Target, a bacterial carbon monoxide dehydrogenase: MKFTQSAQIPVAREPLWDFLMDVPKVAQSLPGVESVSKIDDTTYQGALKVRVGPISLNLQGKIIVEEQNKQNWRAALRAEAKDRMAAGAVNGKTSMTLKELDANQTELLVETDVNILGKIGEFGQPIIRKKADSMLKEFVENIKKQLTGK

Starting design, an 84-residue minibinder: SLSPEEKRQKKIAKLEDKLDDAELSLMVAEHFYGIYKKAVKNPGGLSEKKKAENKRALAKMKSAKKEYKAEIKVTEAKLKVLQQ

Computed backbone of the complex, before any changes:
């Protein structure tokens, strides 16, 4: 399934870019991250706890950084994760682009193409999209707090 | 420190987030309730263990639906009071 999300962050583009390129720091801003460790220059291993109503997922897997292009303010990653209890698997690609709106306002555009297997796939796109929107909102709030102290 | 109006707006924002989460949770509970209801009604050649698992899951989803609906009503009522 494919979807696009956007958010406005009250931070200048270059400091935001520098923050977003630090994968362990970015991961700690996502709700539910339990661990992140570097495997090599482009690959990270992590664990993420996600609750969607009465369903709880303990995802473990890898993140592979595929692009970090500052000239175009674009980055991309691929993720492969499984639920610890084998309830399903997630494979996906996510790209982001930063657009400067003004000196202290940046638009973050996120494009996601995800394949979800097993019981997790039974949620369907509307539920997955709503959960992703909620997670992005919390992520943005965490970044704002960390980068502005507010 | 926050002014009274700033505290009120912060409470409203937190309740709005709670409401969004509860509404999503209800959507999920309703979705899986439908799946398990069909599975319990039409078990086919499923083992007795699997049939029992589906009945337990159906009951769990039914209970979850009730809980999220109640949470939504309470949260909406709190928002109405704060937004008057």
């Amino acid at each position: 399934m494919k979807f696009t999300q956007s958010a406005q962050i009250p931070v200048a583009r270059e400091p935001l870019w520098d923050f977003l390129m630090d994968v362990p720091k970015v991961a700690q801003s996502l709700p539910g991250v339990e661990s992140v460790s570097k495997i090599d220059d482009t690959t990270y291993q992590g664990a993420l706890k996600v609750r969607v109503g009465p369903i709880s997922l303990n995802l473990q897997g890898k993140i592979i950084v595929e692009e970090q292009n500052k000239q175009n303010w674009r980055a991309a990653l691929r993720a492969e994760a499984k639920d610890r209890m084998a309830a399903g698997a997630v494979n996906g690609k996510t790209s982001m682009t930063l657009k400067e709106l003004d000196a202290n306002q940046t638009e973050l555009l996120v494009e996601t193409d995800v394949n979800i297997l097993g019981k997790i796939g039974e949620f369907g796109q509307p539920i997955i999209r709503k959960k992703a929107d909620s997670m992005l909102k919390e992520f943005v709030e965490n970044i704002k707090k960390q980068l502005t102290g507010k | 420190s926050l002014s009274p109006e700033e505290k009120r707006q912060k409470k409203i924002a937190k309740l709005e987030d709670k409401l969004d989460d509860a509404e999503l949770s209800l959507m999920v509970a309703e979705h899986f309730y439908g799946i398990y209801k069909k599975a319990v009604k039409n078990p086919g050649g499923l083992s007795e263990k699997k049939k029992a698992e589906n009945k337990r899951a159906l009951a769990k989803m039914k209970s979850a639906k009730k809980e999220y609906k109640a949470e939504i009503k309470v949260t909406e009522a709190k928002l109405k009071v704060l937004q008057q």

The target site comprised V52, G53, P54 and I55, in strands and a loop, and a largely helical stretch from E122 to K137. On binder helix 1, L24, M27, V28, A29 and F32 covered its nonpolar surface, H31 hydrogen-bonded to the backbone of target E122, and D17 formed a salt bridge with target K137. On helix 2, M61, A64 and Y68 gathered around target P54. All structures and binding changes here were computed, not measured in the lab.

## Mutant 1: positions 17, 27 and 32

The predicted binding call for D17->I, M27->S and F32->V was a loss against the parent, here the starting design. Isoleucine gave up the salt bridge to target K137, serine only grazed target I127 where methionine had packed, and valine kept target F123 but lost I55. Binder A64 also left target P54. Any of these losses could have contributed.

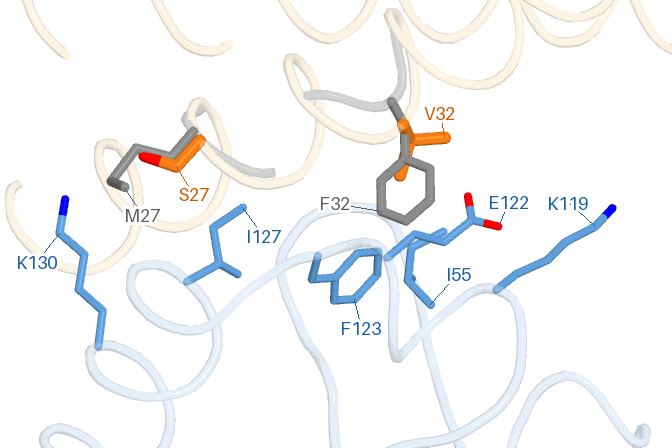
F32->V and M27->S near target I55, F123 and I127, with old side chains gray, new ones orange and target residues blue. Each close-up shows one of several predicted models, with close polar atoms joined by dashes; some don't hold up in repeat predictions, and the text doesn't count them.

## Mutant 2: position 31

H31->R left the binder's modelled hold on the target tighter than the parent's. Arginine kept the hydrogen bond to the backbone of target E122 but lost histidine's packing against E122 and F123, so the contacts did not explain the gain. A positive charge near that glutamate may have helped. This mutant became the parent.

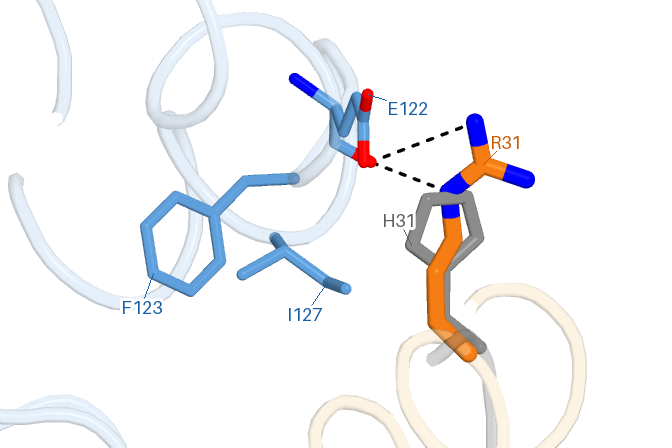
H31->R beside target E122, F123 and I127.

## Mutant 3: position 11

K11->R was predicted to be neutral for binding relative to the parent. Neither side chain made lasting contact with the target from this part of helix 1, and the charge was conserved. K11 stayed.

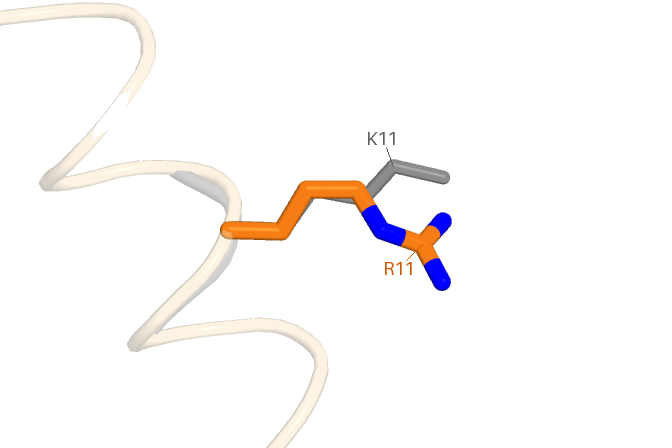
K11->R, with no target residue near enough to draw.

## Mutant 4: positions 25, 31 and 35

The mutant with S25->K, R31->I and I35->W was dropped, as it was predicted to bind worse. Lysine settled against target G53, and tryptophan added a hydrogen bond to target E122 and packing with K119. Isoleucine at 31 met target F123 but could not replace arginine's bond to the E122 backbone, while binder L24 lost target K131. The new contacts apparently did not cover the cost.

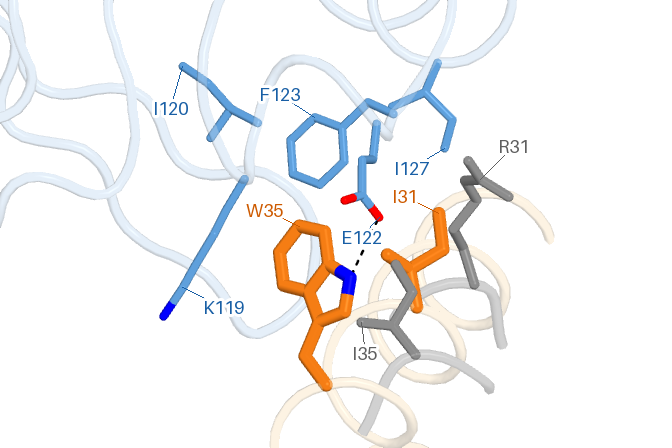
R31->I and I35->W near target K119, E122 and F123.

## Mutant 5: positions 17, 29 and 31

Carrying D17->N, A29->V and R31->W, the binder was expected to attach far less firmly. Asparagine lost the salt bridge to target K137, although binder D20 took it over. Tryptophan traded the backbone hydrogen bond for packing against target E122, F123 and I127. Binder position 29 and M61 both lost target P54, suggesting that the mutations together disturbed the fit at the loop.

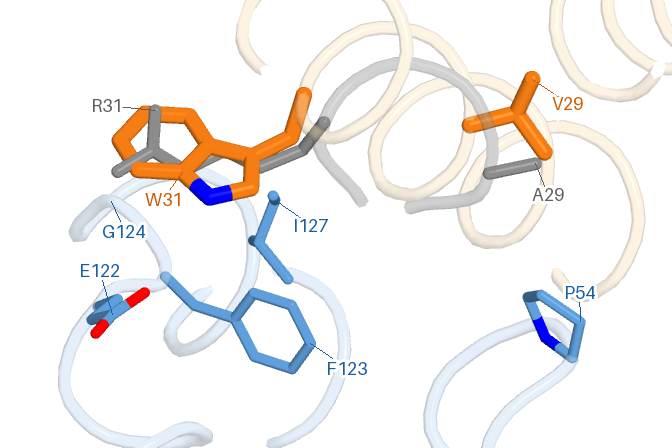
R31->W and A29->V with target P54, E122, F123 and I127.

## Mutant 6: positions 28, 31 and 35

For V28->L, R31->A and I35->F, the computed verdict on binding was a loss. Leucine no longer met target P54, alanine had no side-chain donor for the target E122 backbone, and position 35 moved from target E122 to K119. Binder D20 and D21 gained salt bridges to target K130 as binder D17 lost its own. No mutation could be blamed individually.

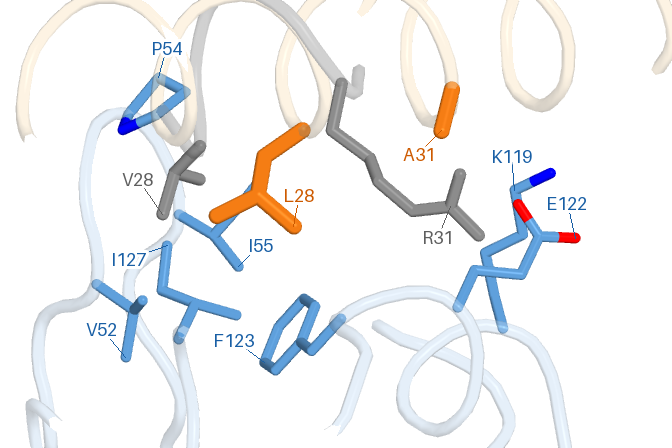
V28->L and R31->A among target V52, P54, E122 and F123.

## Mutant 7: position 82

L82->A left the predicted hold on the target as it was. This position, near the binder's C-terminus on helix 2, lay outside the interface with either residue. Binder R31 picked up a hydrogen bond to the backbone of target F123 without evident benefit, and the parent was retained.

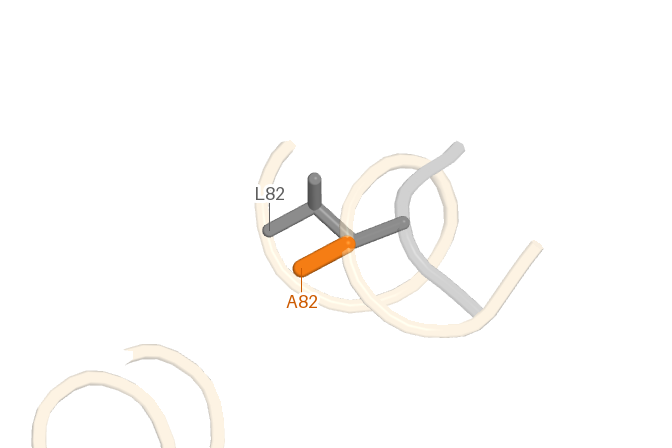
L82->A, with no target residue within drawing distance.

## Mutant 8: positions 17, 28 and 57

D17->T, V28->T and A57->M were together predicted to benefit binding. T17 only brushed target K137, giving up the salt bridge. T28, similar to valine in shape, kept target V52, P54 and F123 but lost I127, and M57 came into light contact with target I55.

Elsewhere, binder D21 gained a hydrogen bond to target S134, and R31 reached the backbone of target F123 and packed against I127. The gain may therefore have come from better seating of helix 1. All three mutations joined R31 in the new parent.

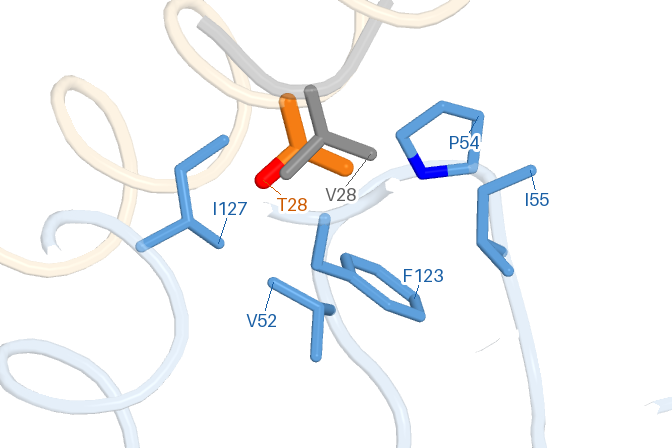
V28->T with target V52, P54, F123 and I127.

## Mutant 9: position 32

The F32->N mutant was discarded, with far worse predicted binding. Phenylalanine had lain against target I55, E122 and F123, whereas the small, polar asparagine held none of them. The binder shifted, and its L24 and T28 lost target V52. New polar contacts with target K130 and E138 did not compensate. This single mutation suggested that the ring anchored the binder across both parts of the site.

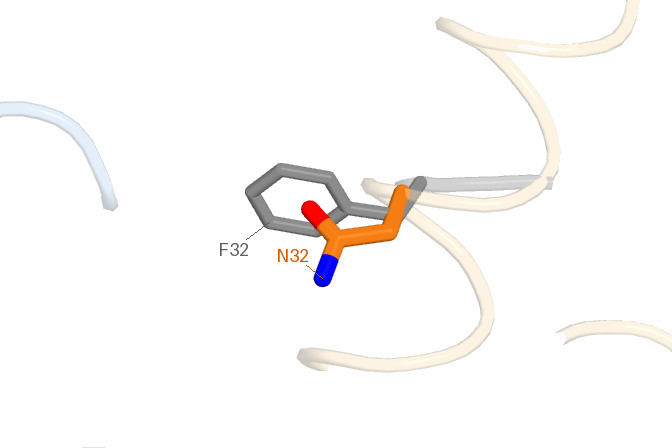
F32->N, with the old binder laid onto the new pose and no target residue close enough to draw.

## Mutant 10: positions 28, 68 and 77

With T28->L, Y68->F and A77->K, the binder was modelled as attaching much less firmly. Position 28 lost target V52, position 68 lost target G53 while keeping P54, and position 77 remained off the interface. Binder L24 also lost target V52 and K131. Leucine may have been too bulky at 28, consistent with mutant 6, although neither mutant tested it alone.

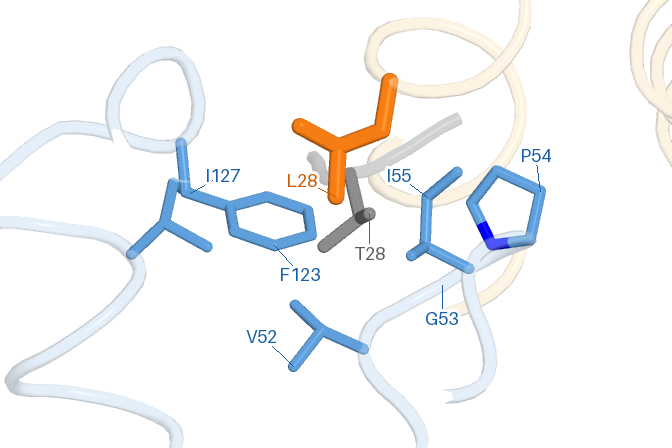
T28->L near target V52, P54 and F123.

## Mutant 11: positions 22, 31 and 60

The binding prediction for A22->L, R31->V and K60->F was a large loss. Position 22 stayed clear of the target. Valine kept only target I127, forfeiting arginine's packing and backbone hydrogen bonds at E122 and F123. Phenylalanine rested on target P54 but lacked lysine's hydrogen bond to its backbone. Binder D21 also lost target S134, so the missing polar contacts offered a plausible explanation.

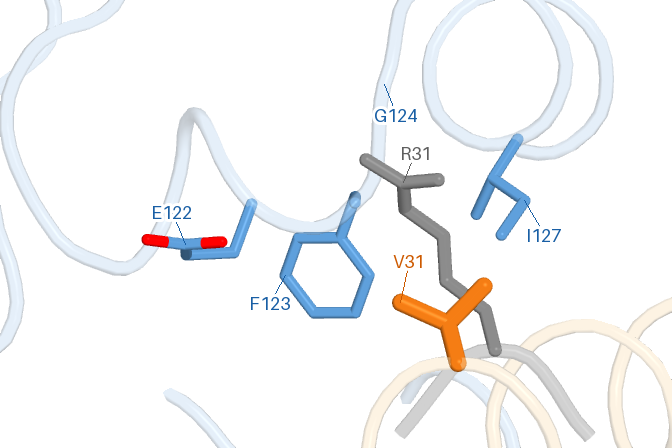
R31->V beside target E122, F123, G124 and I127.

## Mutant 12: position 60

K60->I left the computed hold unchanged from the parent's. Isoleucine lost both the packing and the backbone hydrogen bond at target P54, so these appeared dispensable. That made R31->V a likelier cause of the loss in mutant 11, although a bulky phenylalanine at 60 could have had its own cost. The parent kept K60.

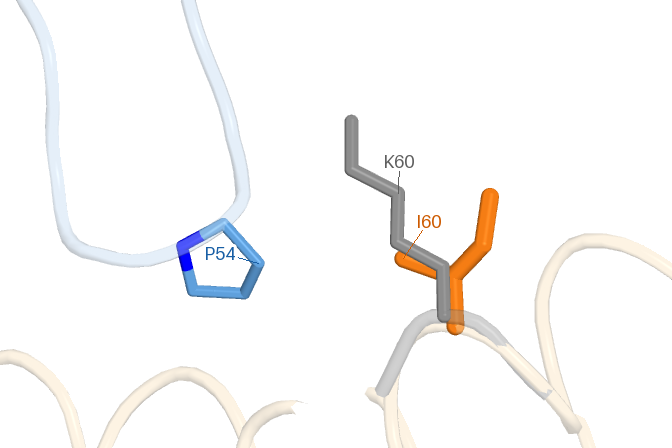
K60->I next to target P54.

## Mutant 13: positions 24, 28 and 29

L24->D, T28->V and A29->V were predicted to be strongly detrimental to binding. Aspartate kept target I127 and formed a salt bridge with K130, but lost leucine's packing against V52 and K131. V28 exchanged target V52 and P54 for I127, while position 29 still met target P54. Since valine at 28 had served in earlier parents, the charge on a nonpolar patch or the added bulk at 29 seemed more suspect.

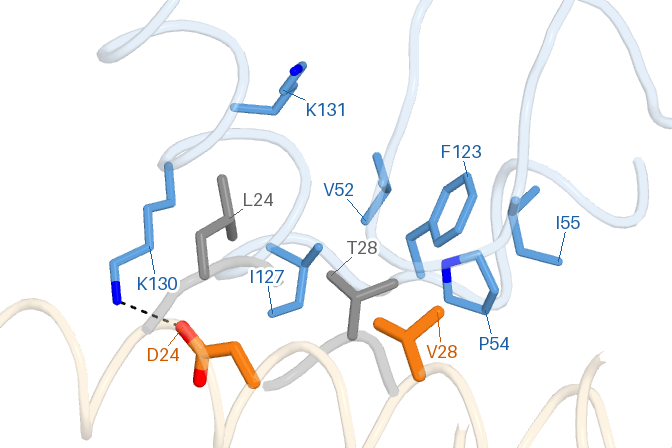
T28->V and L24->D with target V52, P54, I127 and K130.

## Mutant 14: position 27

The M27->Q mutant brought neither gain nor loss in predicted binding and was not carried forward. Glutamine still lay against target I127 and replaced methionine's packing at target K130 with a hydrogen bond. A long polar side chain apparently suited this border between nonpolar and charged surface equally well.

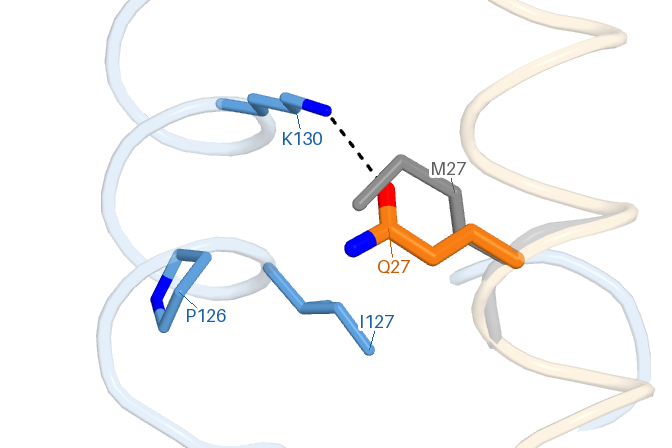
M27->Q beside target P126, I127 and K130.

## Mutant 15: positions 25, 27 and 61

Carrying S25->Y, M27->F and M61->W, the binder was expected to attach far more weakly. In the parent, S25 had skimmed target G53 and P54, M27 had met target I127 and K130, and M61 had covered target P54 and I55. The mutant could not be placed reliably, so its contacts were unknown. The aromatic rings may have overcrowded a close-fitting face.

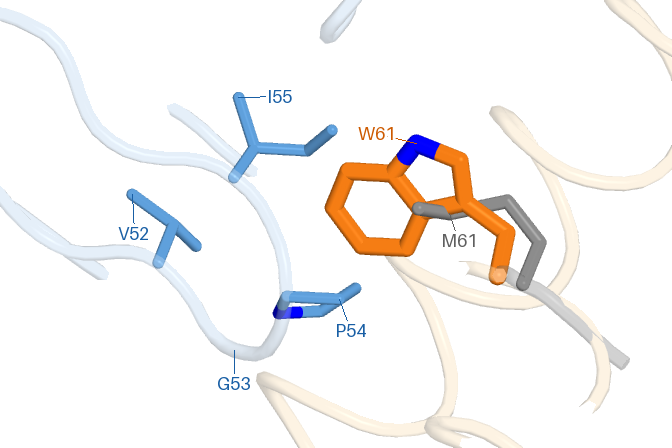
M61->W, with the mutant laid onto the parent's pose, near target V52, G53, P54 and I55.

## Mutant 16: position 67

The computed binding call for E67->K was no change. Glutamate had made no stable target contact, and lysine brought a like charge near target R51. Binder K60 and Y68 also lost their packing against target P54. These changes at the rim seemed to cost little, and E67 was retained.

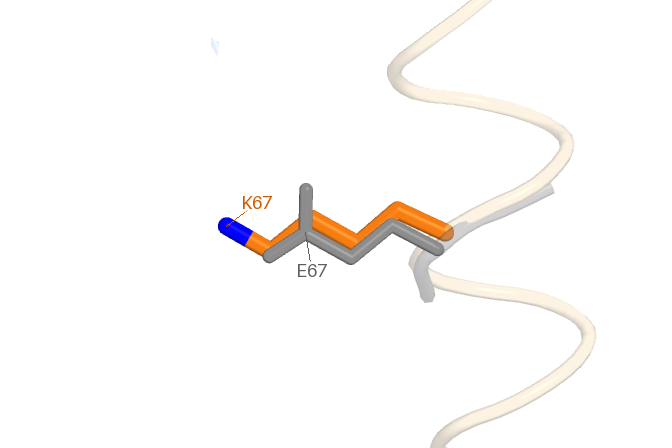
E67->K, with no target residue close enough to be shown.

## Mutant 17: positions 24, 31 and 60

L24->D, R31->L and K60->L left the predicted hold much looser. Aspartate again traded packing at target V52 and K131 for a salt bridge with K130. L31 touched target E122 without any hydrogen bond, and L60 scarcely reached target P54. As in mutant 13, added salt bridges from binder D20 and D21 to target K130 did not offset the losses. Given the tolerance seen at 60, positions 24 and 31 were the likelier causes.

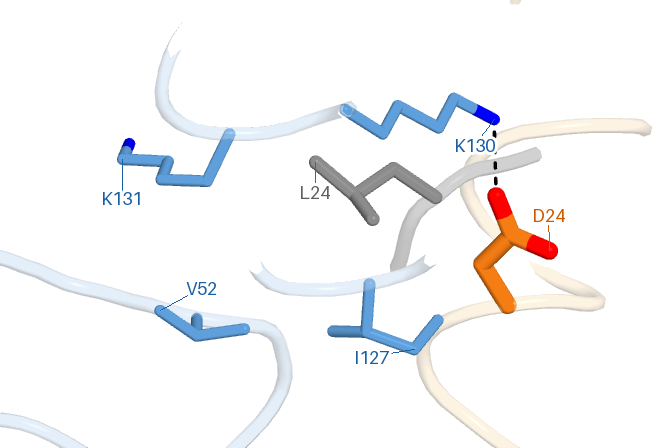
L24->D among target V52, I127, K130 and K131.

## Mutant 18: position 60

K60->V was modelled as neutral for binding relative to the parent. Like isoleucine, valine gave up lysine's packing and hydrogen bond at target P54, again suggesting that they contributed little. The mutation was not adopted.

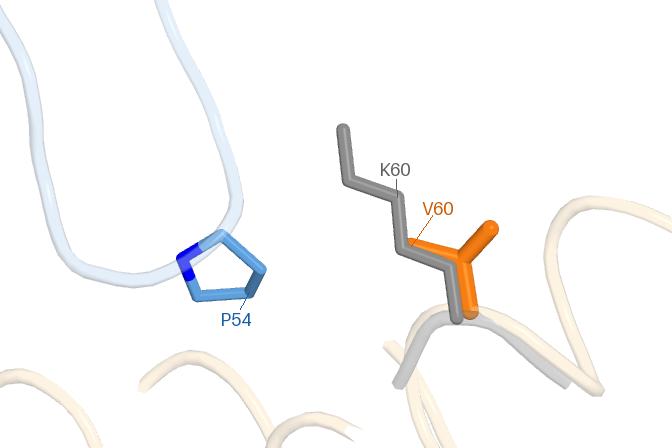
K60->V next to target P54.

## The best design

The best design was mutant 8, which carried D17->T, V28->T, H31->R and A57->M. It was predicted to bind far better than the starting design, and its interface was modelled with confidence.

Final sequence: SLSPEEKRQKKIAKLETKLDDAELSLMTAERFYGIYKKAVKNPGGLSEKKKAENKRMLAKMKSAKKEYKAEIKVTEAKLKVLQQ

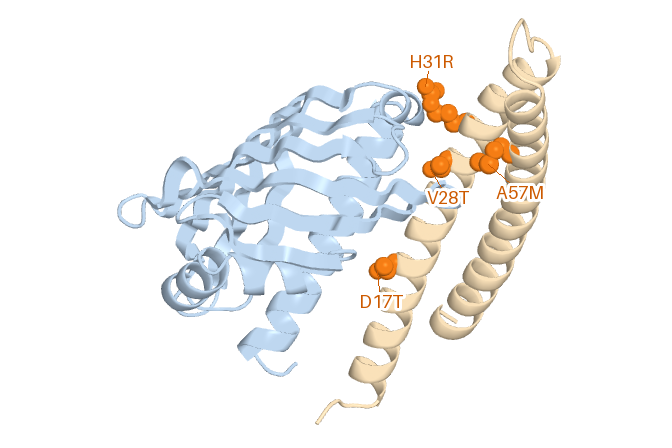
The whole final complex, with the target pale blue, the binder pale orange and side chains that differ from the start as orange spheres.

## What the target wanted

The predictions favored a helix with a nonpolar core and hydrogen bonds on either side. The clearest evidence, from single mutations, supported phenylalanine at binder position 32, spanning target I55 and F123, and arginine at 31, bonding to the target backbone at E122 and F123. Combined mutations suggested leucine at 24 against target V52 and I127, a compact branched residue such as threonine at 28, and alanine at 29. Binder M61, A64 and Y68 enclosed target P54, and binder D21 bonded to target S134, though none was tested alone.

Binder positions 11, 27, 60, 67 and 82 tolerated the single mutations tried, and the best design did without the salt bridge from 17. The predictions argued against a small polar residue at 32 and, from combined mutations only, against aspartate at 24, nonpolar replacements for R31, extra bulk at 28 or 29, and aromatic rings together at 25, 27 and 61. New salt bridges to target K130 never rescued a mutant that had lost core packing.